# Side-chain swaps in a minibinder against TsaE

The target is the tRNA threonylcarbamoyladenosine biosynthesis protein TsaE, from Pseudomonadota.

Target sequence: MPIEHQTLADEAATLALGASLAARLTGGGCVYLEGDLGAGKTTLVRGILRAMGHEGAVKSPTYTIVEPYELGDVHIYHFDLYRLADPEELELIGVRDYFGSGDLCLLEWPERGAGVAPPPDLIITLAVDGHGRKATLDWVGD

Starting binder: SEEKRRRRKRKQMKFLQDYIKTRTLLDELANEPLTKKEIEEIVEKLEELLEILQEQIDNVDDDYEDDRELQKKYLKKLIKRFKKLKKEKLQ

All structures and binding changes here are computational predictions, not measurements.

## Trial 1: Tyr74 to Lys

Tyr74, on the binder's third helix, lies against target Glu88, Glu89 and Leu92 and hydrogen-bonds to the backbone of Glu88. If you swap it for Lys, predicted binding stays about where it was. The starting design remains the parent, the best design so far and the basis for the next swap.

Lys74 forms a salt bridge with Glu88 and still touches Leu92, while binder Leu16 loses contact with Glu89. The new charge pair may roughly repay what is lost with the ring.

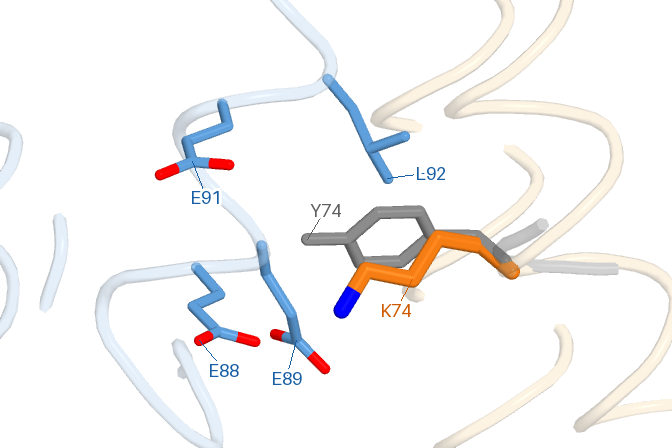
Tyr74 to Lys, with the old side chain in gray, the new one in orange, and target Glu88, Glu89, Glu91 and Leu92 in blue. Dashes in these pictures mark polar contacts in a single prediction; the description keeps to bonds found in a majority of the models.

## Trial 2: Lys9 to Trp and Tyr19 to Phe

On the binder's first helix, Lys9 pairs with target Asp103, and Tyr19 rests on target Glu89 and Leu92. Swapping them for Trp and Phe yields a binder predicted to grip the target far less firmly than the parent, so neither is kept.

The variant has no reliable placement on the target, leaving no contacts to interpret. One swap trades a charge for bulk and the other removes a hydroxyl, and this trial cannot separate their effects.

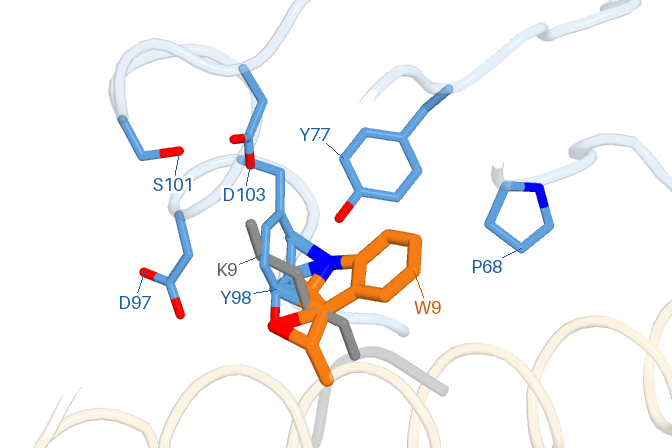
Lys9 to Trp, with target residues including Tyr77, Asp97, Tyr98 and Asp103.

## Trial 3: Leu16 to Gln

Binder Leu16, also on the first helix, sits against target Glu89, Leu92 and Ile93. If it becomes Gln, the complex is expected to form far less readily, and the parent keeps Leu.

No trustworthy bound structure emerges. A plausible explanation is that Leu92 and Ile93 offer a greasy surface, where a polar amide would give up water without finding hydrogen-bond partners in return.

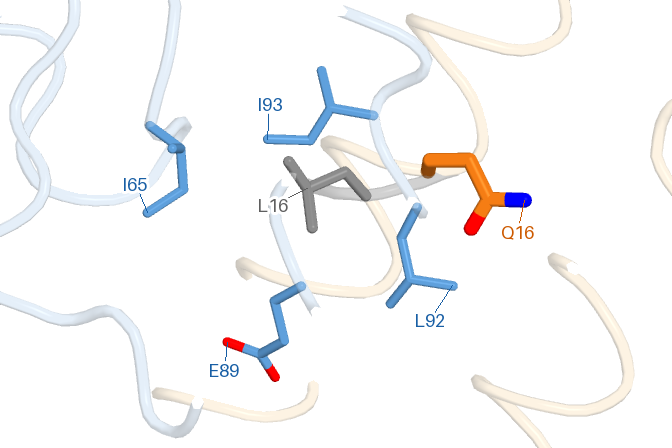
Leu16 to Gln, beside target Ile65, Glu89, Leu92 and Ile93.

## Trial 4: Gln12 to Arg and Met13 to Ile

In the first helix, binder Gln12 touches target Ile93, and its neighbour Met13 spreads over target Val66, Pro68, Tyr77 and Tyr98. Swapping them for Arg and Ile strengthens predicted binding, and this variant becomes the parent.

Arg12 keeps the Ile93 contact and adds a salt bridge to target Asp97. Ile13 covers a smaller patch, Val66 and Tyr77. The added charge pair is an attractive explanation, but the swaps arrive together and neither can take the credit alone.

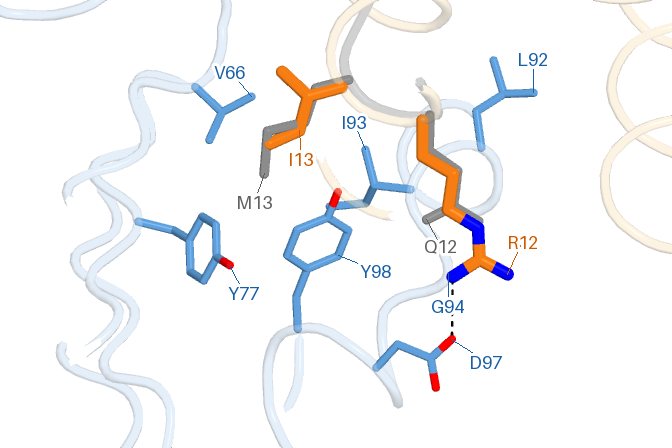
Gln12 to Arg and Met13 to Ile, with target residues including Val66, Tyr77, Ile93 and Asp97.

## Trial 5: Thr24 to Leu

Thr24, farther along the binder's first helix, makes no lasting contact with the target. With Leu in its place, the binder is predicted to outbind the parent, and the swap is carried forward.

Leu24 reaches target Tyr63, although binder Lys9 loses a contact with target Tyr98. The longer nonpolar side chain probably helps by extending the interface onto an aromatic ring. Leu also suits a helix better than Thr does.

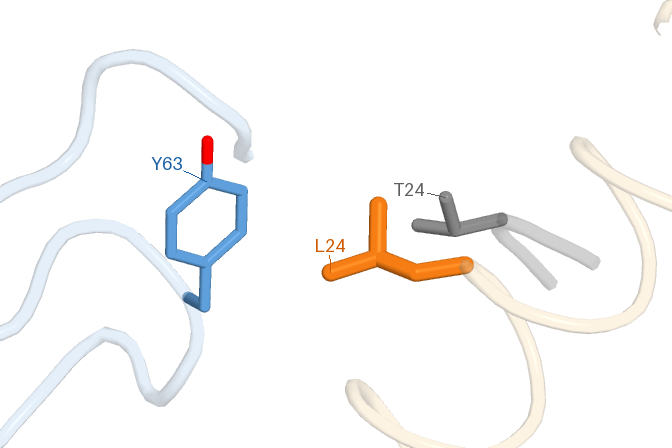
Thr24 to Leu, beside target Tyr63.

## Trial 6: Arg23 to Lys

Binder Arg23 lies against target Ala85 and Glu89, forms a salt bridge with the latter, and hydrogen-bonds to the backbone of target Arg83. For the Lys variant, computed affinity falls far below the parent's, so Arg stays.

Lys23 retains only the salt bridge. Positive charge alone therefore seems insufficient. The broad guanidinium group of Arg can engage a loop backbone and a nearby carboxylate at once, which is harder for the single amino group of Lys.

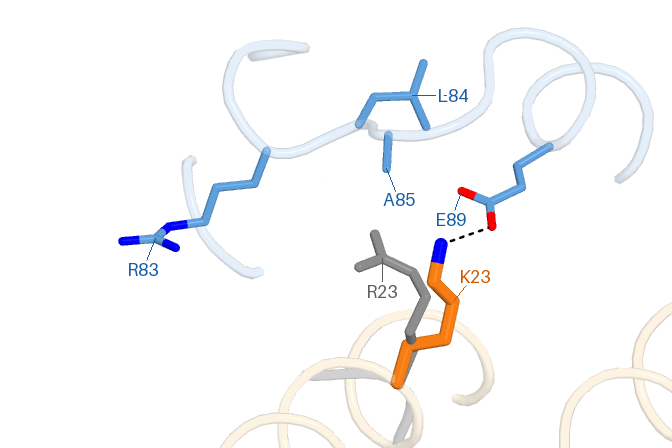
Arg23 to Lys, with target Arg83, Leu84, Ala85 and Glu89.

## Trial 7: Arg23 to Asp

The same binder Arg23 spans the target's Arg83 backbone and Glu89. If you swap it for Asp, predicted binding drops sharply, and the parent is unchanged.

The variant cannot be positioned with confidence. Asp is presumably too short to span the site, cannot donate the hydrogen bond, and would bring a negative charge close to Glu89.

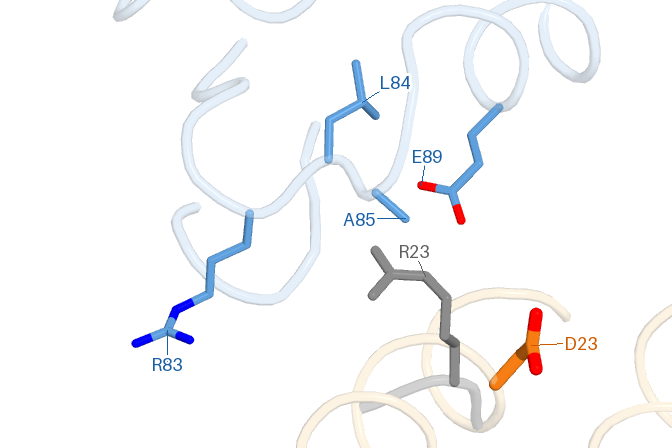
Arg23 to Asp, with the variant laid onto the parent's pose near target Arg83, Leu84, Ala85 and Glu89.

## Trial 8: Gln71 to Val

Gln71, on the binder's third helix, only grazes target Leu92. Swapping it for Val greatly weakens predicted binding, so Gln is retained.

Val71 brushes Leu92 just as lightly, and the local contacts do not explain the result. Elsewhere, binder Arg12 loses its bridge to target Asp97 and binder Ile13 leaves target Pro68, while binder Arg5, Lys9 and Ile20 gain contacts. Val branches close to the backbone and suits helices poorly, so it may disturb how the binder's helices sit together.

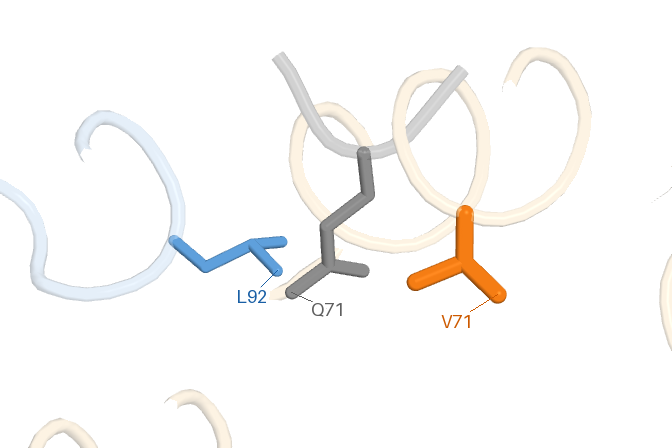
Gln71 to Val near target Leu92, with the parent laid onto the variant's pose.

## Trial 9: Lys9 to Val and Gln17 to Ala

In this parent, binder Lys9 pairs with target Asp103 and hydrogen-bonds to the backbone of target Asp97. Binder Gln17 touches target Thr64 and hydrogen-bonds to the backbone of target Val66. Swapping them for Val and Ala gives a binder expected to hold the target less firmly, and both swaps are dropped.

Val9 finds target Tyr77, Tyr98 and Phe99, and Ala17 still touches Thr64, but the polar links at both positions are gone. The new nonpolar contacts apparently fail to compensate, though the cost cannot be assigned to either swap.

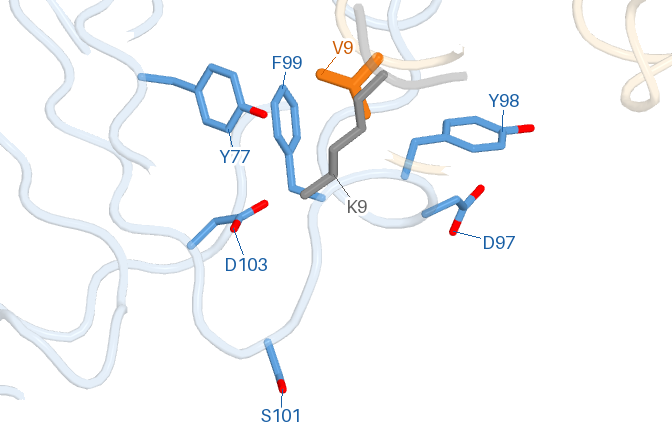
Lys9 to Val, with target residues including Tyr77, Tyr98, Phe99 and Asp103.

## Trial 10: Arg5 to Gln

Arg5, near the start of the binder's first helix, has no consistent partner on the target. If it becomes Gln, the complex is predicted to form about as readily as before, and the parent stands.

Gln5 finds no stable partner either, and binder Ile13 loses its contact with target Pro68. A charge at position 5 seems to matter little, even with acidic target residues in the neighbourhood.

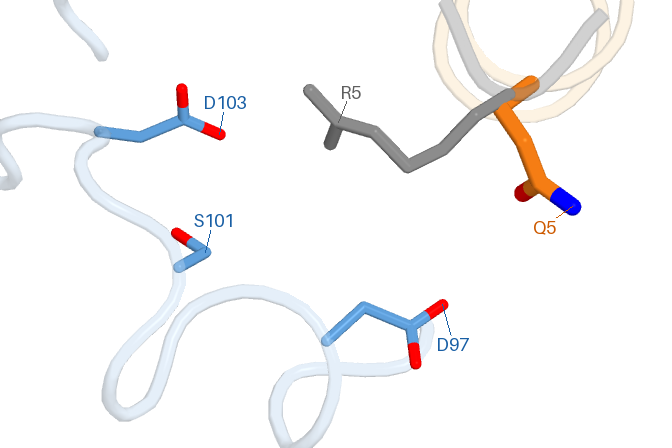
Arg5 to Gln, with target Asp97, Ser101 and Asp103.

## Trial 11: Gln17 to Thr

Binder Gln17 rests on target Thr64 and reaches the backbone of target Val66. With Thr in its place, the modelled binder falls well short of the parent, which keeps Gln.

Thr17 still touches Thr64, but hydrogen-bonds to that residue's backbone instead of Val66. Target Glu89 also gains packing from binder Leu16 and loses it from binder Arg23. The likely lesson is that hydrogen bonds are not interchangeable: this position seems to need the reach to meet Val66.

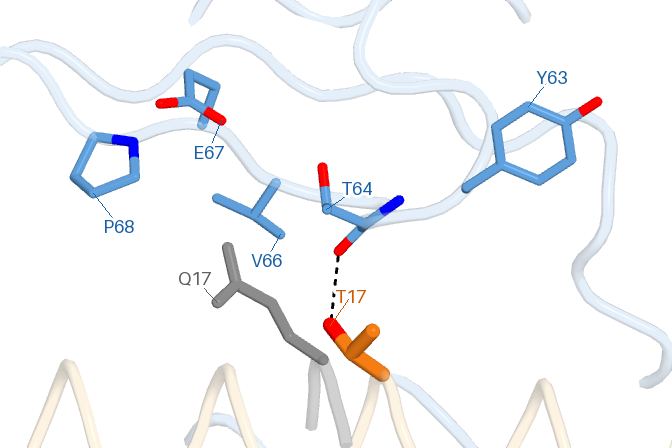
Gln17 to Thr, beside the target stretch from Tyr63 to Pro68, including Thr64 and Val66.

## Trial 12: Ile13 to Met and Tyr19 to Phe

Binder Ile13 contacts target Val66, Pro68 and Tyr77, while binder Tyr19 lies on target Glu89 and Leu92. For the variant with Met13 and Phe19, predicted affinity falls steeply relative to the parent, and neither swap is adopted.

There is no dependable bound structure to inspect. Met13 was compatible with a defined interface in the starting design, and Phe19 also appeared in trial 2. Suspicion thus falls on Phe19, although neither trial isolates it.

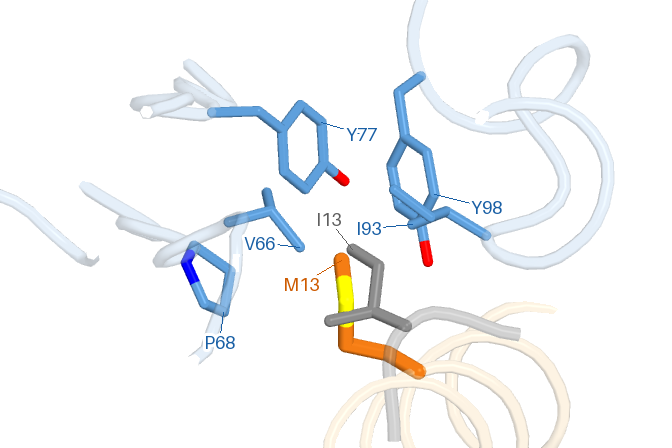
Ile13 to Met, with target Val66, Pro68, Tyr77, Ile93 and Tyr98.

## Trial 13: Leu16 to Phe

Binder Leu16 now touches target Ile65, Leu92 and Ile93. Swapping it for Phe strengthens computed binding, and the variant becomes the parent.

Phe16 keeps those contacts and adds target Val66, Glu89 and Leu90. Binder Tyr19 also gains a hydrogen bond to Glu89. The larger ring probably fills a mostly nonpolar hollow more completely, a reading that also fits the poor prediction for Gln here.

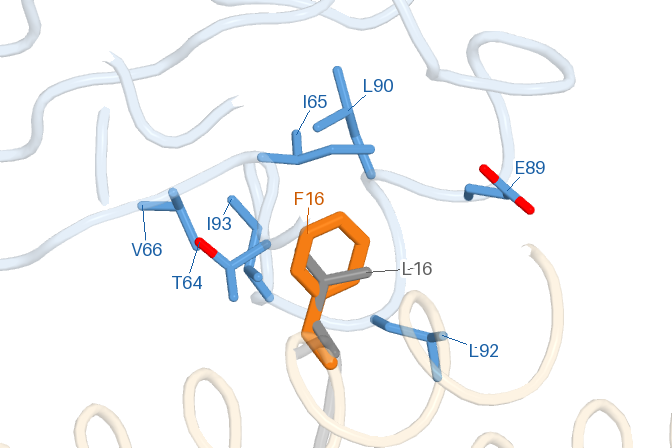
Leu16 to Phe, among target residues including Ile65, Val66, Leu90, Leu92 and Ile93.

## Trial 14: Gln17 to His

Binder Gln17 still touches target Thr64 and hydrogen-bonds to the backbone of target Val66. If you swap it for His, predicted binding stays roughly level, and the parent keeps Gln.

His17 reproduces both interactions. Elsewhere in the binder, Arg5 and Arg6 gain polar contacts while Phe16 and Leu24 lose some packing. Unlike Ala and Thr, His preserves the bond to Val66, supporting the idea that this link is what the position needs.

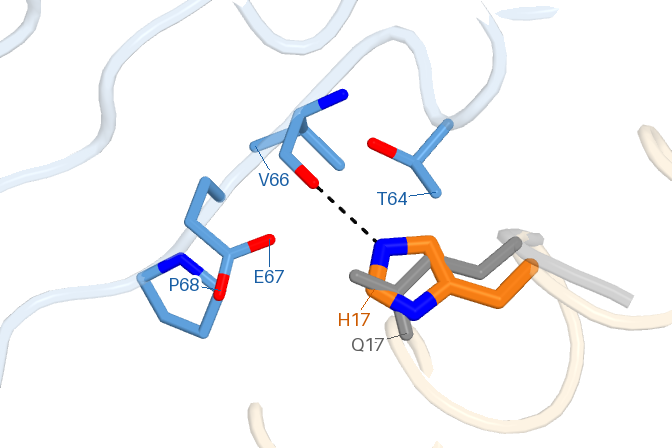
Gln17 to His, with target Thr64, Val66, Glu67 and Pro68.

## Trial 15: Ile20 to Thr

Ile20, on the binder's first helix, leans on the target loop residues Thr64 and Ile65. Swapping it for Thr yields a binder predicted to grip about as firmly as the parent, so Ile remains.

Thr20 touches the same residues, though binder Phe16 loses contact with target Leu90. Thr shares the branched shape of Ile, which may be enough at a site that tolerates some polarity.

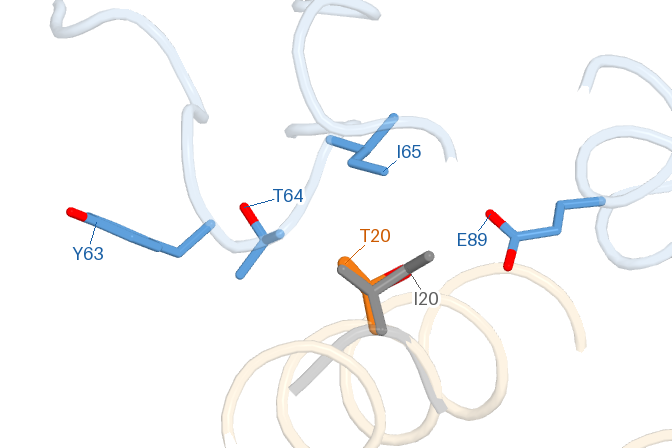
Ile20 to Thr, with target Tyr63, Thr64, Ile65 and Glu89.

## Trial 16: Tyr19 to Phe

Binder Tyr19 covers target Glu89 and Leu92 and, in this parent, hydrogen-bonds to Glu89. If it becomes Phe, the complex is expected to form far less readily, and the swap is discarded.

Phe19 keeps the ring contacts but loses the hydrogen bond, and added packing by binder Arg12 and Tyr74 does not compensate. Since only the hydroxyl is removed, that group appears important. Its absence may also explain trials 2 and 12, although their parents did not show this bond, so the bond may not be the whole story.

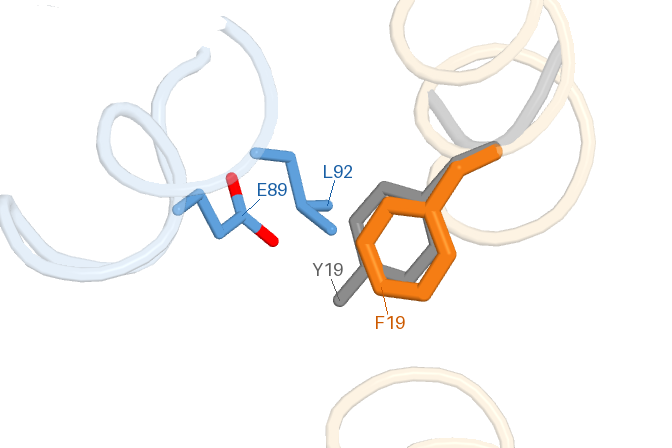
Tyr19 to Phe, beside target Glu89 and Leu92.

## Trial 17: Phe16 to Tyr

Binder Phe16 nestles among target Ile65, Val66, Glu89, Leu90, Leu92 and Ile93. Swapping it for Tyr weakens predicted binding, and Phe stays.

Tyr16 gains a hydrogen bond to the Glu89 backbone but loses Leu90. Binder Tyr19 loses its own bond to Glu89, and binder Arg12 and Arg23 give up some packing. Accommodating a hydroxyl in this largely nonpolar site seems to cost more than the new bond returns.

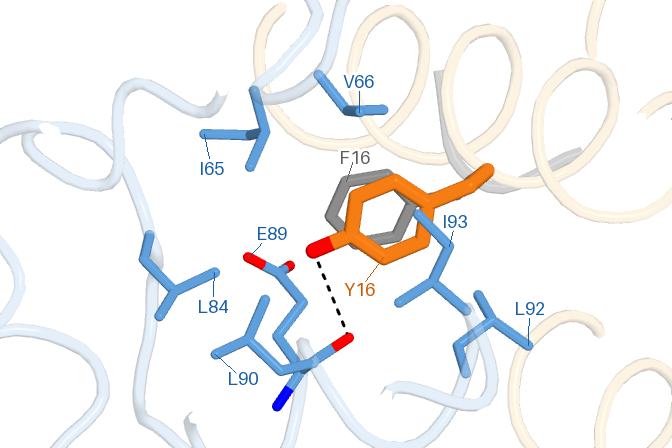
Phe16 to Tyr, among target residues including Ile65, Val66, Glu89, Leu90 and Ile93.

## The final design

The best design is the one from trial 13: SEEKRRRRKRKRIKFFQDYIKTRLLLDELANEPLTKKEIEEIVEKLEELLEILQEQIDNVDDDYEDDRELQKKYLKKLIKRFKKLKKEKLQ

It carries Gln12 to Arg, Met13 to Ile, Leu16 to Phe and Thr24 to Leu. It is predicted to bind far better than the starting design, and its interface is modelled with confidence.

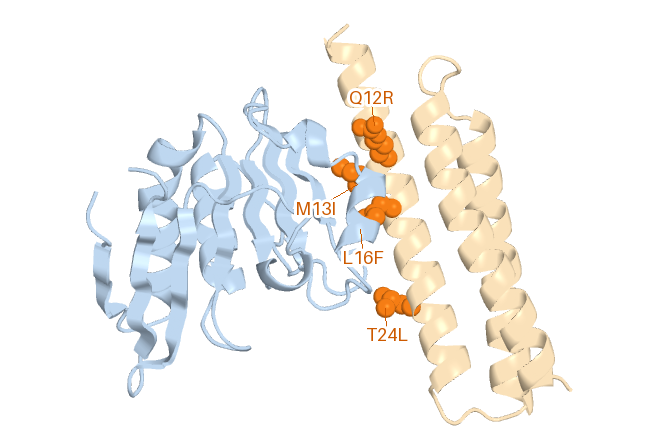
The whole final complex, with the target in pale blue, the binder in pale orange, and the side chains that differ from the start as orange spheres.

## What TsaE wants from a binder

The predictions favor an interface carried by the binder's first helix, with a nonpolar centre. Position 16 does best with Phe, set among target Ile65, Val66, Leu90, Leu92 and Ile93, and Leu at position 24 extends the contact to target Tyr63. Binder Phe15, along with Leu70 and Tyr74 from the third helix, helps surround target Leu92.

Around that centre, they favor polar groups of particular shape and reach: Arg at 23 for target Glu89 and the Arg83 backbone, Tyr at 19 for Glu89, and Gln or His at 17 for the target's Val66 backbone. Binder Arg12, which pairs with target Asp97, is favored in combination with Ile13. Binder positions 5, 20 and 74 tolerate the swaps tried.

The predictions argue against polar groups at 16, short side chains at 17, loss of the hydroxyl at 19, and Lys or Asp at 23. They also disfavor Val at 71, even though that position hardly meets the target.